# Tuning a helical minibinder against a xylose isomerase-like TIM barrel

The starting design was an 85-residue minibinder that laid two helices against a xylose isomerase-like TIM barrel from the PVC group. All structures and outcomes here were computed, and none was measured in an experiment.

Target sequence: MRRRDFLYRTTALLAATVIPSRFLAANSGKTLRVPLGLDGYSLRGMKWKATSLIKFAAEQKLDAVLLNGLNYFKSLEDSHLLSLKELANKANMRIYVGAGGICERSASFSNEHGDAKMLLAKGIHVAKTVGSPVVNVRIGSINDRYSEGGIESRIAESIKVLKALKSRALDAGVKFGFENHAGDLRSEEVLALIQEVGTDVCGSMLDPGNALWSMEDPMQHVQTLGPYAVCSSIRDYTVWQSAEGATFQWTAIGEGLMDAPAYVNHLATQCPGVPLFVETISNSQRPIPYLEDEFWEGFPNLKAKGIIGFLRLCRQGHAMDVDKPEAGADQDEFDQQHQRSQFLKSIAYLRKHCDAGLAQP

Starting binder: SDNEEIENLLEQMEDLEYNLAKILENIKEGDYTNDFQLLKIMFRHAEKRFYKFAKEGKVTKEQLAKFLYLEERILELIEKIEKAM

A model of the two together, with the target as the first chain:
Amino acid sequence: MRRRDFLYRTTALLAATVIPSRFLAANSGKTLRVPLGLDGYSLRGMKWKATSLIKFAAEQKLDAVLLNGLNYFKSLEDSHLLSLKELANKANMRIYVGAGGICERSASFSNEHGDAKMLLAKGIHVAKTVGSPVVNVRIGSINDRYSEGGIESRIAESIKVLKALKSRALDAGVKFGFENHAGDLRSEEVLALIQEVGTDVCGSMLDPGNALWSMEDPMQHVQTLGPYAVCSSIRDYTVWQSAEGATFQWTAIGEGLMDAPAYVNHLATQCPGVPLFVETISNSQRPIPYLEDEFWEGFPNLKAKGIIGFLRLCRQGHAMDVDKPEAGADQDEFDQQHQRSQFLKSIAYLRKHCDAGLAQP
Amino acid sequence: SDNEEIENLLEQMEDLEYNLAKILENIKEGDYTNDFQLLKIMFRHAEKRFYKFAKEGKVTKEQLAKFLYLEERILELIEKIEKAM
């Protein structure tokens, strides 16, 4: 009955959400609280596995935890997976999982779990066993746009893998969450992929912060993919004009350009019940060299209308310093403390200004 | 297919014309320098790809006529924007 505690809590909270929040005003005629979750990558400096991440999320009274790779599991044996499910159930949390990259030609593909089909089959089994409604997958990164055959070739290869495992996923009651990852896909490309695989088995693992890599406004990204979302992972950002075109940096939620209340409202109305996972990534700047001709070899089909929102954000933003340790400080300890601080202030902001989370602290 | 790519290039050209016209319309109300430079780069890439298909004999008379019309309009818009800046 522990499986049903999360579903009953979610169902009961949906029934109780007739009380509107300040941000979730009835734009769609509904007022819903969004489940709030930890994306395990937020705390990557801890090098924690699933058990520690679940315990930390429980201490923060979160509703879900995302383990977006098989590397988060100490063991893939059923006994260990079932113990993780039980641990999460006791804390009224649901586990969401990912399998990682399923495009074998991507430089980011790992053959640790065999070929792409073997990896995905394993991911489906893990998802079923821990009680995840999804198994998230991706192609790779922006580098795949510049590889032989371009991103279209990578999309076609990934569609074949997903179709080969479609019946297995349906039988397991698990959907594929297709992630836009590190600049590999724009929202229109993910949407076309989802529609080709079939919305019965495939939806979006919505990562709107990654839209910046491909010159897409994260809000527009959410508007396009929100109706298809089966999972989500979010962070704040700033982006500004620079000599090579633009530069962006991710921030804690509330410290950047993101209209977080508008993001949460769009997600809540378009895909109710899908958790808002927080994936804070900080302390690096990423150039978007759109003034260099070579950059456009990765975007041969992109239209100007798809970039205008991004350019508007660049005019609004300002350069931001990267946080650094004090002289003589241990880098690992700084990273651990900084990542924890960035995550905690992000969930505090979401709770306070977006009424996010089913469990009220 | 080649035909789908050529039709997409024509759509890119229509989109470039529209957005360049919007820059010209709003030129006194903001700094569109980077937007303009970006659109010029996209235009050069669209031209390069279209003329490659044309050299390969893959472009219909109707597609060529449409491209040349849009190219002329885009060049006129670019000239007007440069004079207004």

The binder's first helix ran along target residues Pro300 to Ile308, making largely polar contacts. Its second helix rested Leu38, Ile41 and Met42 on a hydrophobic patch around the target's Trp296, while binder Asp35 and Arg44 formed salt bridges with target Arg315 and Asp293, respectively.

## 1. N8M

N8M, in the first helix, came out far behind the starting design in the prediction. Binder Asn8 had hydrogen-bonded to target Asn301 and Lys303, a role that methionine fills poorly. The mutant could not be placed reliably, however, so the cause remained uncertain.

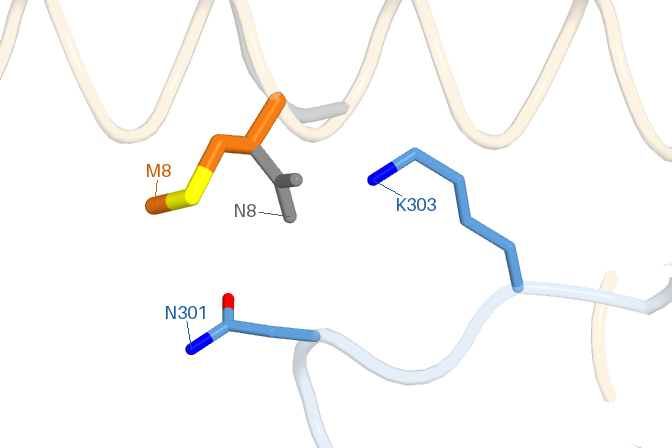
N8M is overlaid on the earlier pose near target Asn301 and Lys303, with the old side chain gray, the new one orange and target residues blue. Dashes in these pictures mark polar contacts in a single prediction; the text counts only contacts that most of the models share.

## 2. N19Y

N19Y was expected to help greatly and became the running best. Binder Asn19, in the first helix, had touched target Ala304 and Ile308. Tyrosine kept both and reached Lys305, its broad ring probably covering this target helix better than a small amide could. Binder Asn34 also gained a hydrogen bond to the backbone of target Ser242.

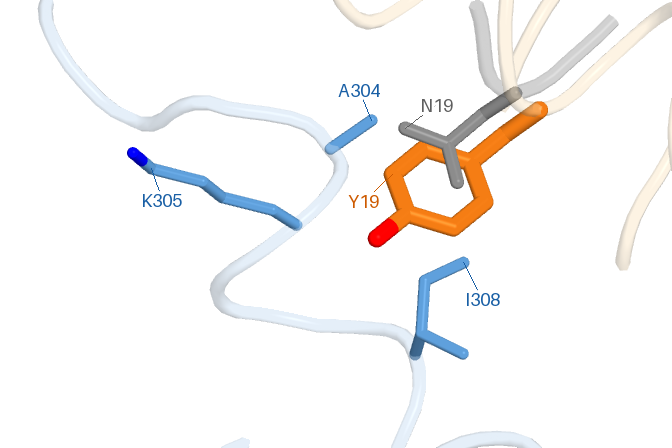
N19Y is shown with target Ala304, Lys305 and Ile308.

## 3. D35N+L39S+R49E

The second-helix mutant D35N+L39S+R49E fell far behind in the prediction. Binder Asp35 had paired with target Arg315, Leu39 had grazed target Ala304, and Arg49 had hydrogen-bonded to the backbone of target Pro300. Removing a charge, shedding a nonpolar side chain or reversing a charge could each have mattered. No dependable pose emerged, and no single mutation could be blamed.

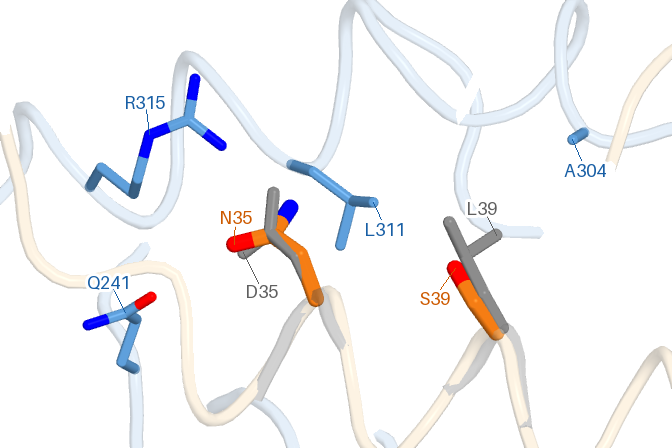
D35N and L39S are overlaid on the earlier pose beside target Gln241, Ala304, Leu311 and Arg315.

## 4. D15F

D15F came out ahead in the prediction and joined N19Y in the running best. By this stage, binder Asp15 leaned only on target Lys305. Phenylalanine added target Ala304 and Ile308, suggesting that this surface suited a nonpolar ring despite the nearby lysine.

One turn along the helix, binder Tyr19 gave up Ala304 and Lys305 and hydrogen-bonded to target Arg315. The backbone of binder Asp31 gained a hydrogen bond to target Gln241, while binder Asn34 lost touch with target Tyr290.

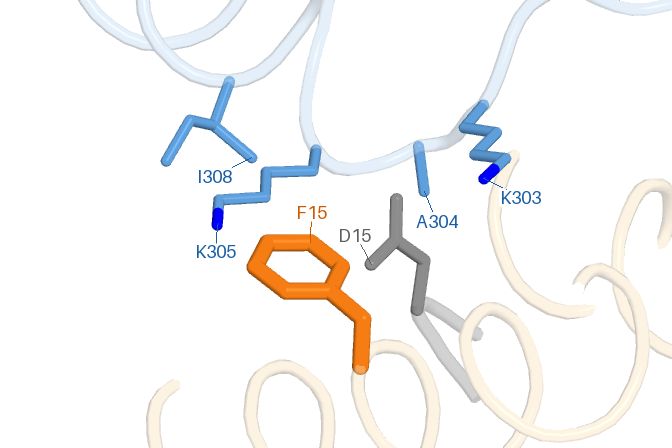
D15F appears with target Lys303, Ala304, Lys305 and Ile308.

## 5. N8L

N8L left the prediction about level and was not kept. Binder Asn8 had rested against target Lys303, whereas leucine found no lasting partner. The salt bridge from binder Glu11 to that lysine also disappeared, apparently at little cost.

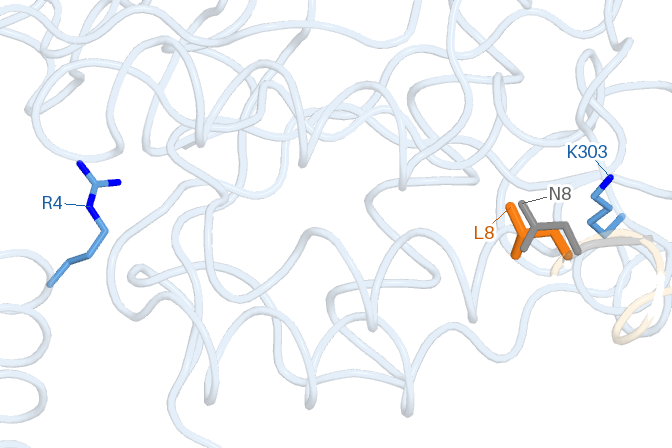
N8L is shown with target Arg4 and Lys303.

## 6. S1W+F15L+N34F

Together, S1W+F15L+N34F were expected to hurt and were dropped. Binder Trp1, like serine, made no stable contact, and Leu15 touched target Lys303 and Lys305 but lost Ala304 and Ile308. Binder Asn34 had hydrogen-bonded to the backbone of target Ser242 and Gly245. Phenylalanine's ring cannot do that, and it lay instead against target Ala304, Ile307, Ile308 and Leu311. The binder shifted, and its Tyr19 lost target Ile308 and Arg315. The mutations' individual effects could not be separated.

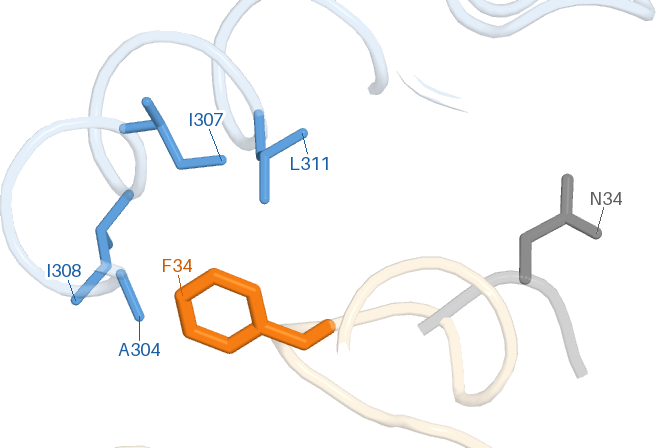
N34F is shown near target Ala304, Ile307, Ile308 and Leu311, with the old binder overlaid on the new pose.

## 7. N34D

The prediction put N34D, early in the second helix, far behind the running best. Aspartate hydrogen-bonded to target Gln241 in place of the Ser242 and Gly245 backbone. It resembles asparagine in shape but is charged and lacks the amide's hydrogen-bond donor, which may explain why it suited this loop poorly. The hydrogen bonds from binder Tyr19 and Asp31 were lost too.

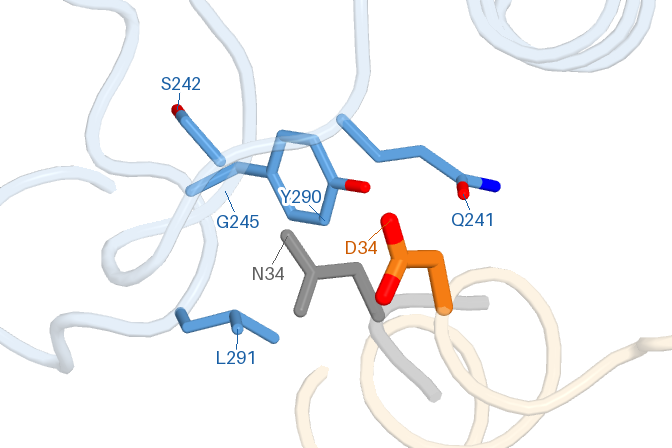
N34D appears among target Gln241, Ser242, Gly245, Tyr290 and Leu291.

## 8. S1E

S1E made little predicted difference and was set aside. Neither serine nor glutamate at the binder's N-terminus held on to the target, so the added charge had no steady partner there.

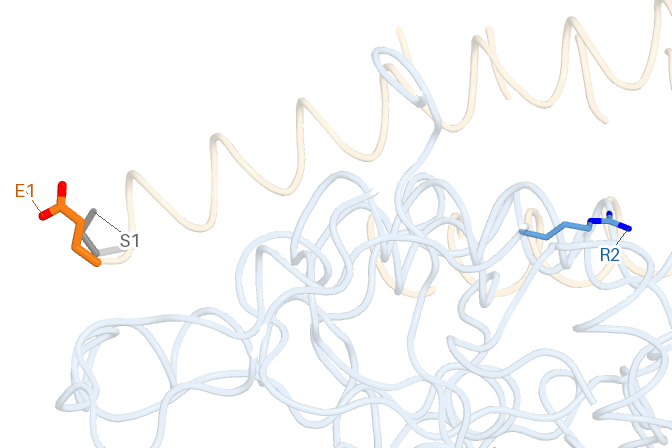
S1E is shown with target Arg2.

## 9. S1T

With S1T, the prediction again hardly moved, and the running best stood. Threonine added a methyl group to a binder terminus that stayed out of the interface.

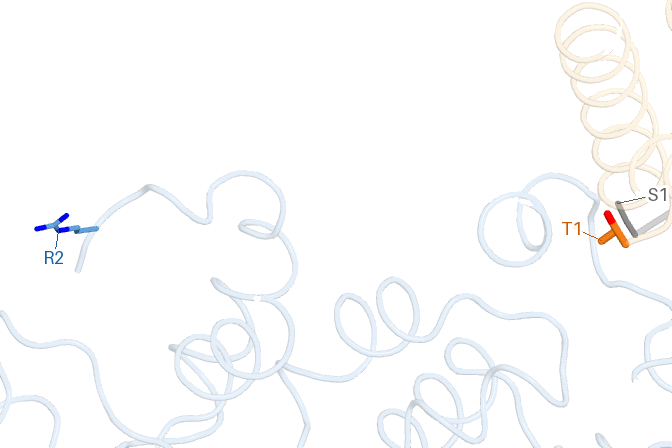
S1T is shown with target Arg2.

## 10. N8Y

N8Y came out about even in the prediction and was not carried forward. The tyrosine lay against target Asn301 and Lys303 and hydrogen-bonded to the backbone of Asn301 and Leu302. Binder Gln12 also bonded to that Leu302 backbone, while binder Met42 lost Lys303. Extra contacts did not translate into stronger predicted binding.

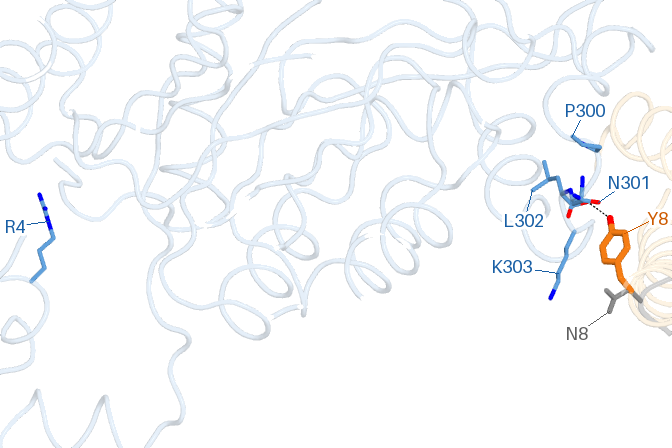
N8Y appears with target Arg4, Pro300, Asn301, Leu302 and Lys303.

## 11. D35E

D35E was expected to hurt badly. In the binder's second helix, glutamate preserved aspartate's salt bridge to target Arg315 and its contact with Leu311, and added a hydrogen bond to target Gln241. However, the backbone of binder Asp31 switched from Gln241 to Arg315, and binder Tyr19 lost its bond to that arginine. One extra methylene may have been enough to upset the surrounding network.

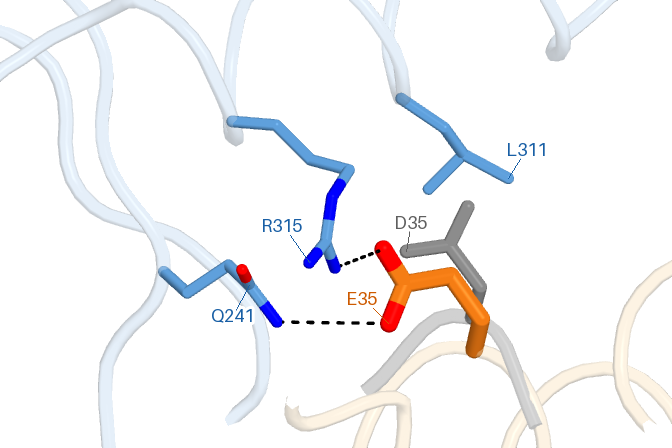
D35E is shown with target Gln241, Leu311 and Arg315.

## 12. E11A

E11A was roughly neutral in the prediction and was not adopted. Trimming this first-helix glutamate to alanine removed its salt bridge with target Lys303. The pair seemed dispensable, as is common where water competes for both charges.

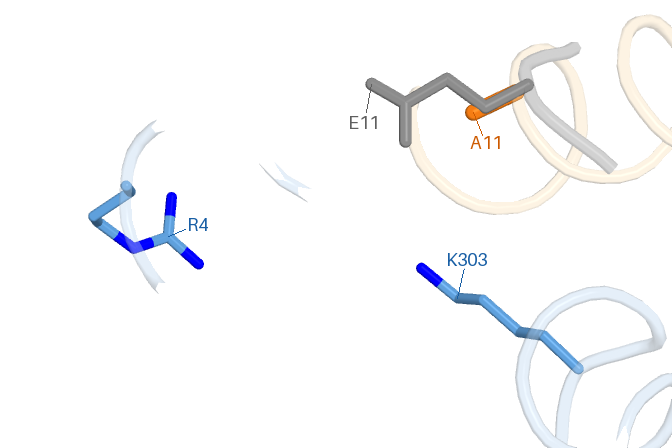
E11A appears with target Arg4 and Lys303.

## 13. N34Y

N34Y came out behind in the prediction. The ring spread over target Gln241, Ser242, Gly245 and Leu291, keeping a hydrogen bond to the Ser242 backbone but losing the one to Gly245. Binder Tyr19 let go of target Arg315, and binder Asn8 and Glu11 left target Lys303. A compact amide apparently fitted this loop better.

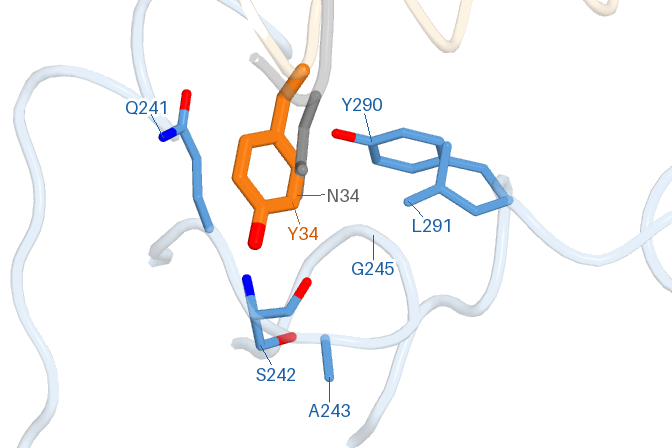
N34Y is shown with target Gln241, Ser242, Ala243, Gly245, Tyr290 and Leu291.

## 14. E4Q+Q37E+L38V

E4Q+Q37E+L38V was expected to help, and this mutant became the running best. Binder position 4 had no lasting contact before or after, and position 37 only brushed target Leu291. In the second helix, Val38 kept leucine's contacts with target Tyr290, Trp296 and Leu311 and added Ile307, while binder Asn34 regained Tyr290. The shorter side chain may have seated the helix more snugly, but it was never tried alone, so the credit belonged to the combination.

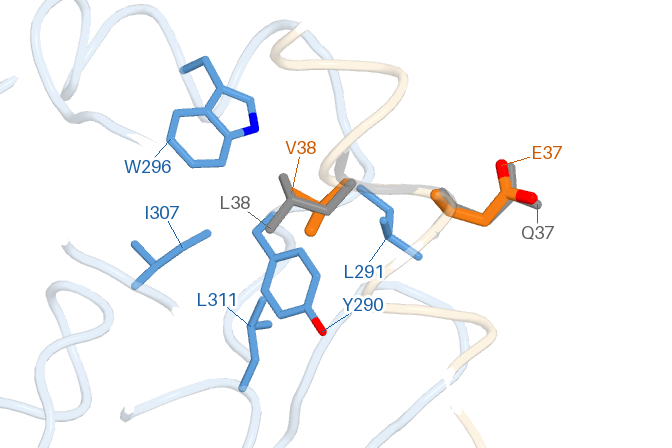
L38V and Q37E appear with target Tyr290, Leu291, Trp296, Ile307 and Leu311.

## 15. I41L

I41L roughly tied with the running best in the prediction and was left out. Binder Ile41 had touched target Leu291, and leucine also reached Asp293 and Trp296. The contacts did not explain why this wider reach brought no gain.

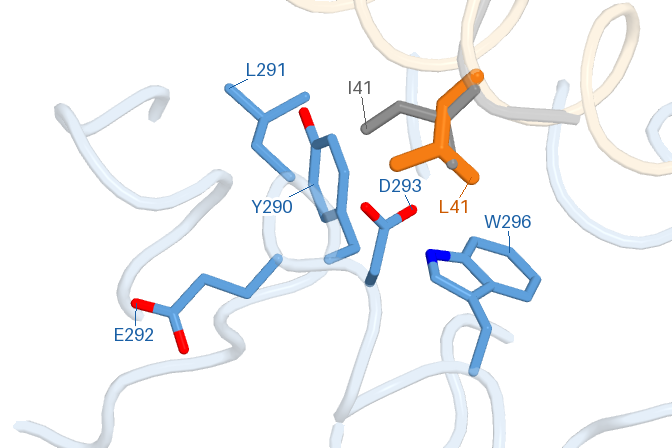
I41L is shown with target Tyr290, Leu291, Glu292, Asp293 and Trp296.

## What the target wants from a binder

The best design overall carried E4Q+D15F+N19Y+Q37E+L38V and came out far ahead of the start, with a confidently predicted interface.

Final binder: SDNQEIENLLEQMEFLEYYLAKILENIKEGDYTNDFEVLKIMFRHAEKRFYKFAKEGKVTKEQLAKFLYLEERILELIEKIEKAM

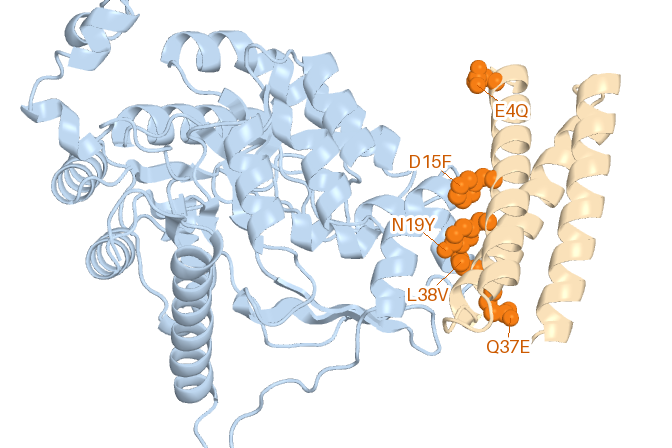
The final complex is shown with the target pale blue, the binder pale orange and side chains that differ from the start as orange spheres.

On the binder's first helix, the predictions favored aromatic rings, Phe15 and Tyr19, over small polar side chains facing the target helix around Ile308. On the second, the favored design placed nonpolar Val38, Ile41 and Met42 on the patch around target Trp296, with Arg44 paired to target Asp293.

The polar edge was more exacting. The predictions preferred binder Asn34 against the target's Ser242 to Gly245 loop and the short Asp35 against target Arg315. They argued against aspartate or tyrosine at 34 and glutamate at 35, each of which also cost binder Tyr19 its hydrogen bond to that arginine. Binder positions 1 and 11 tolerated the single mutations tried. Position 8 accepted leucine or tyrosine once Phe15 and Tyr19 were present, although methionine had fared very poorly in the starting design.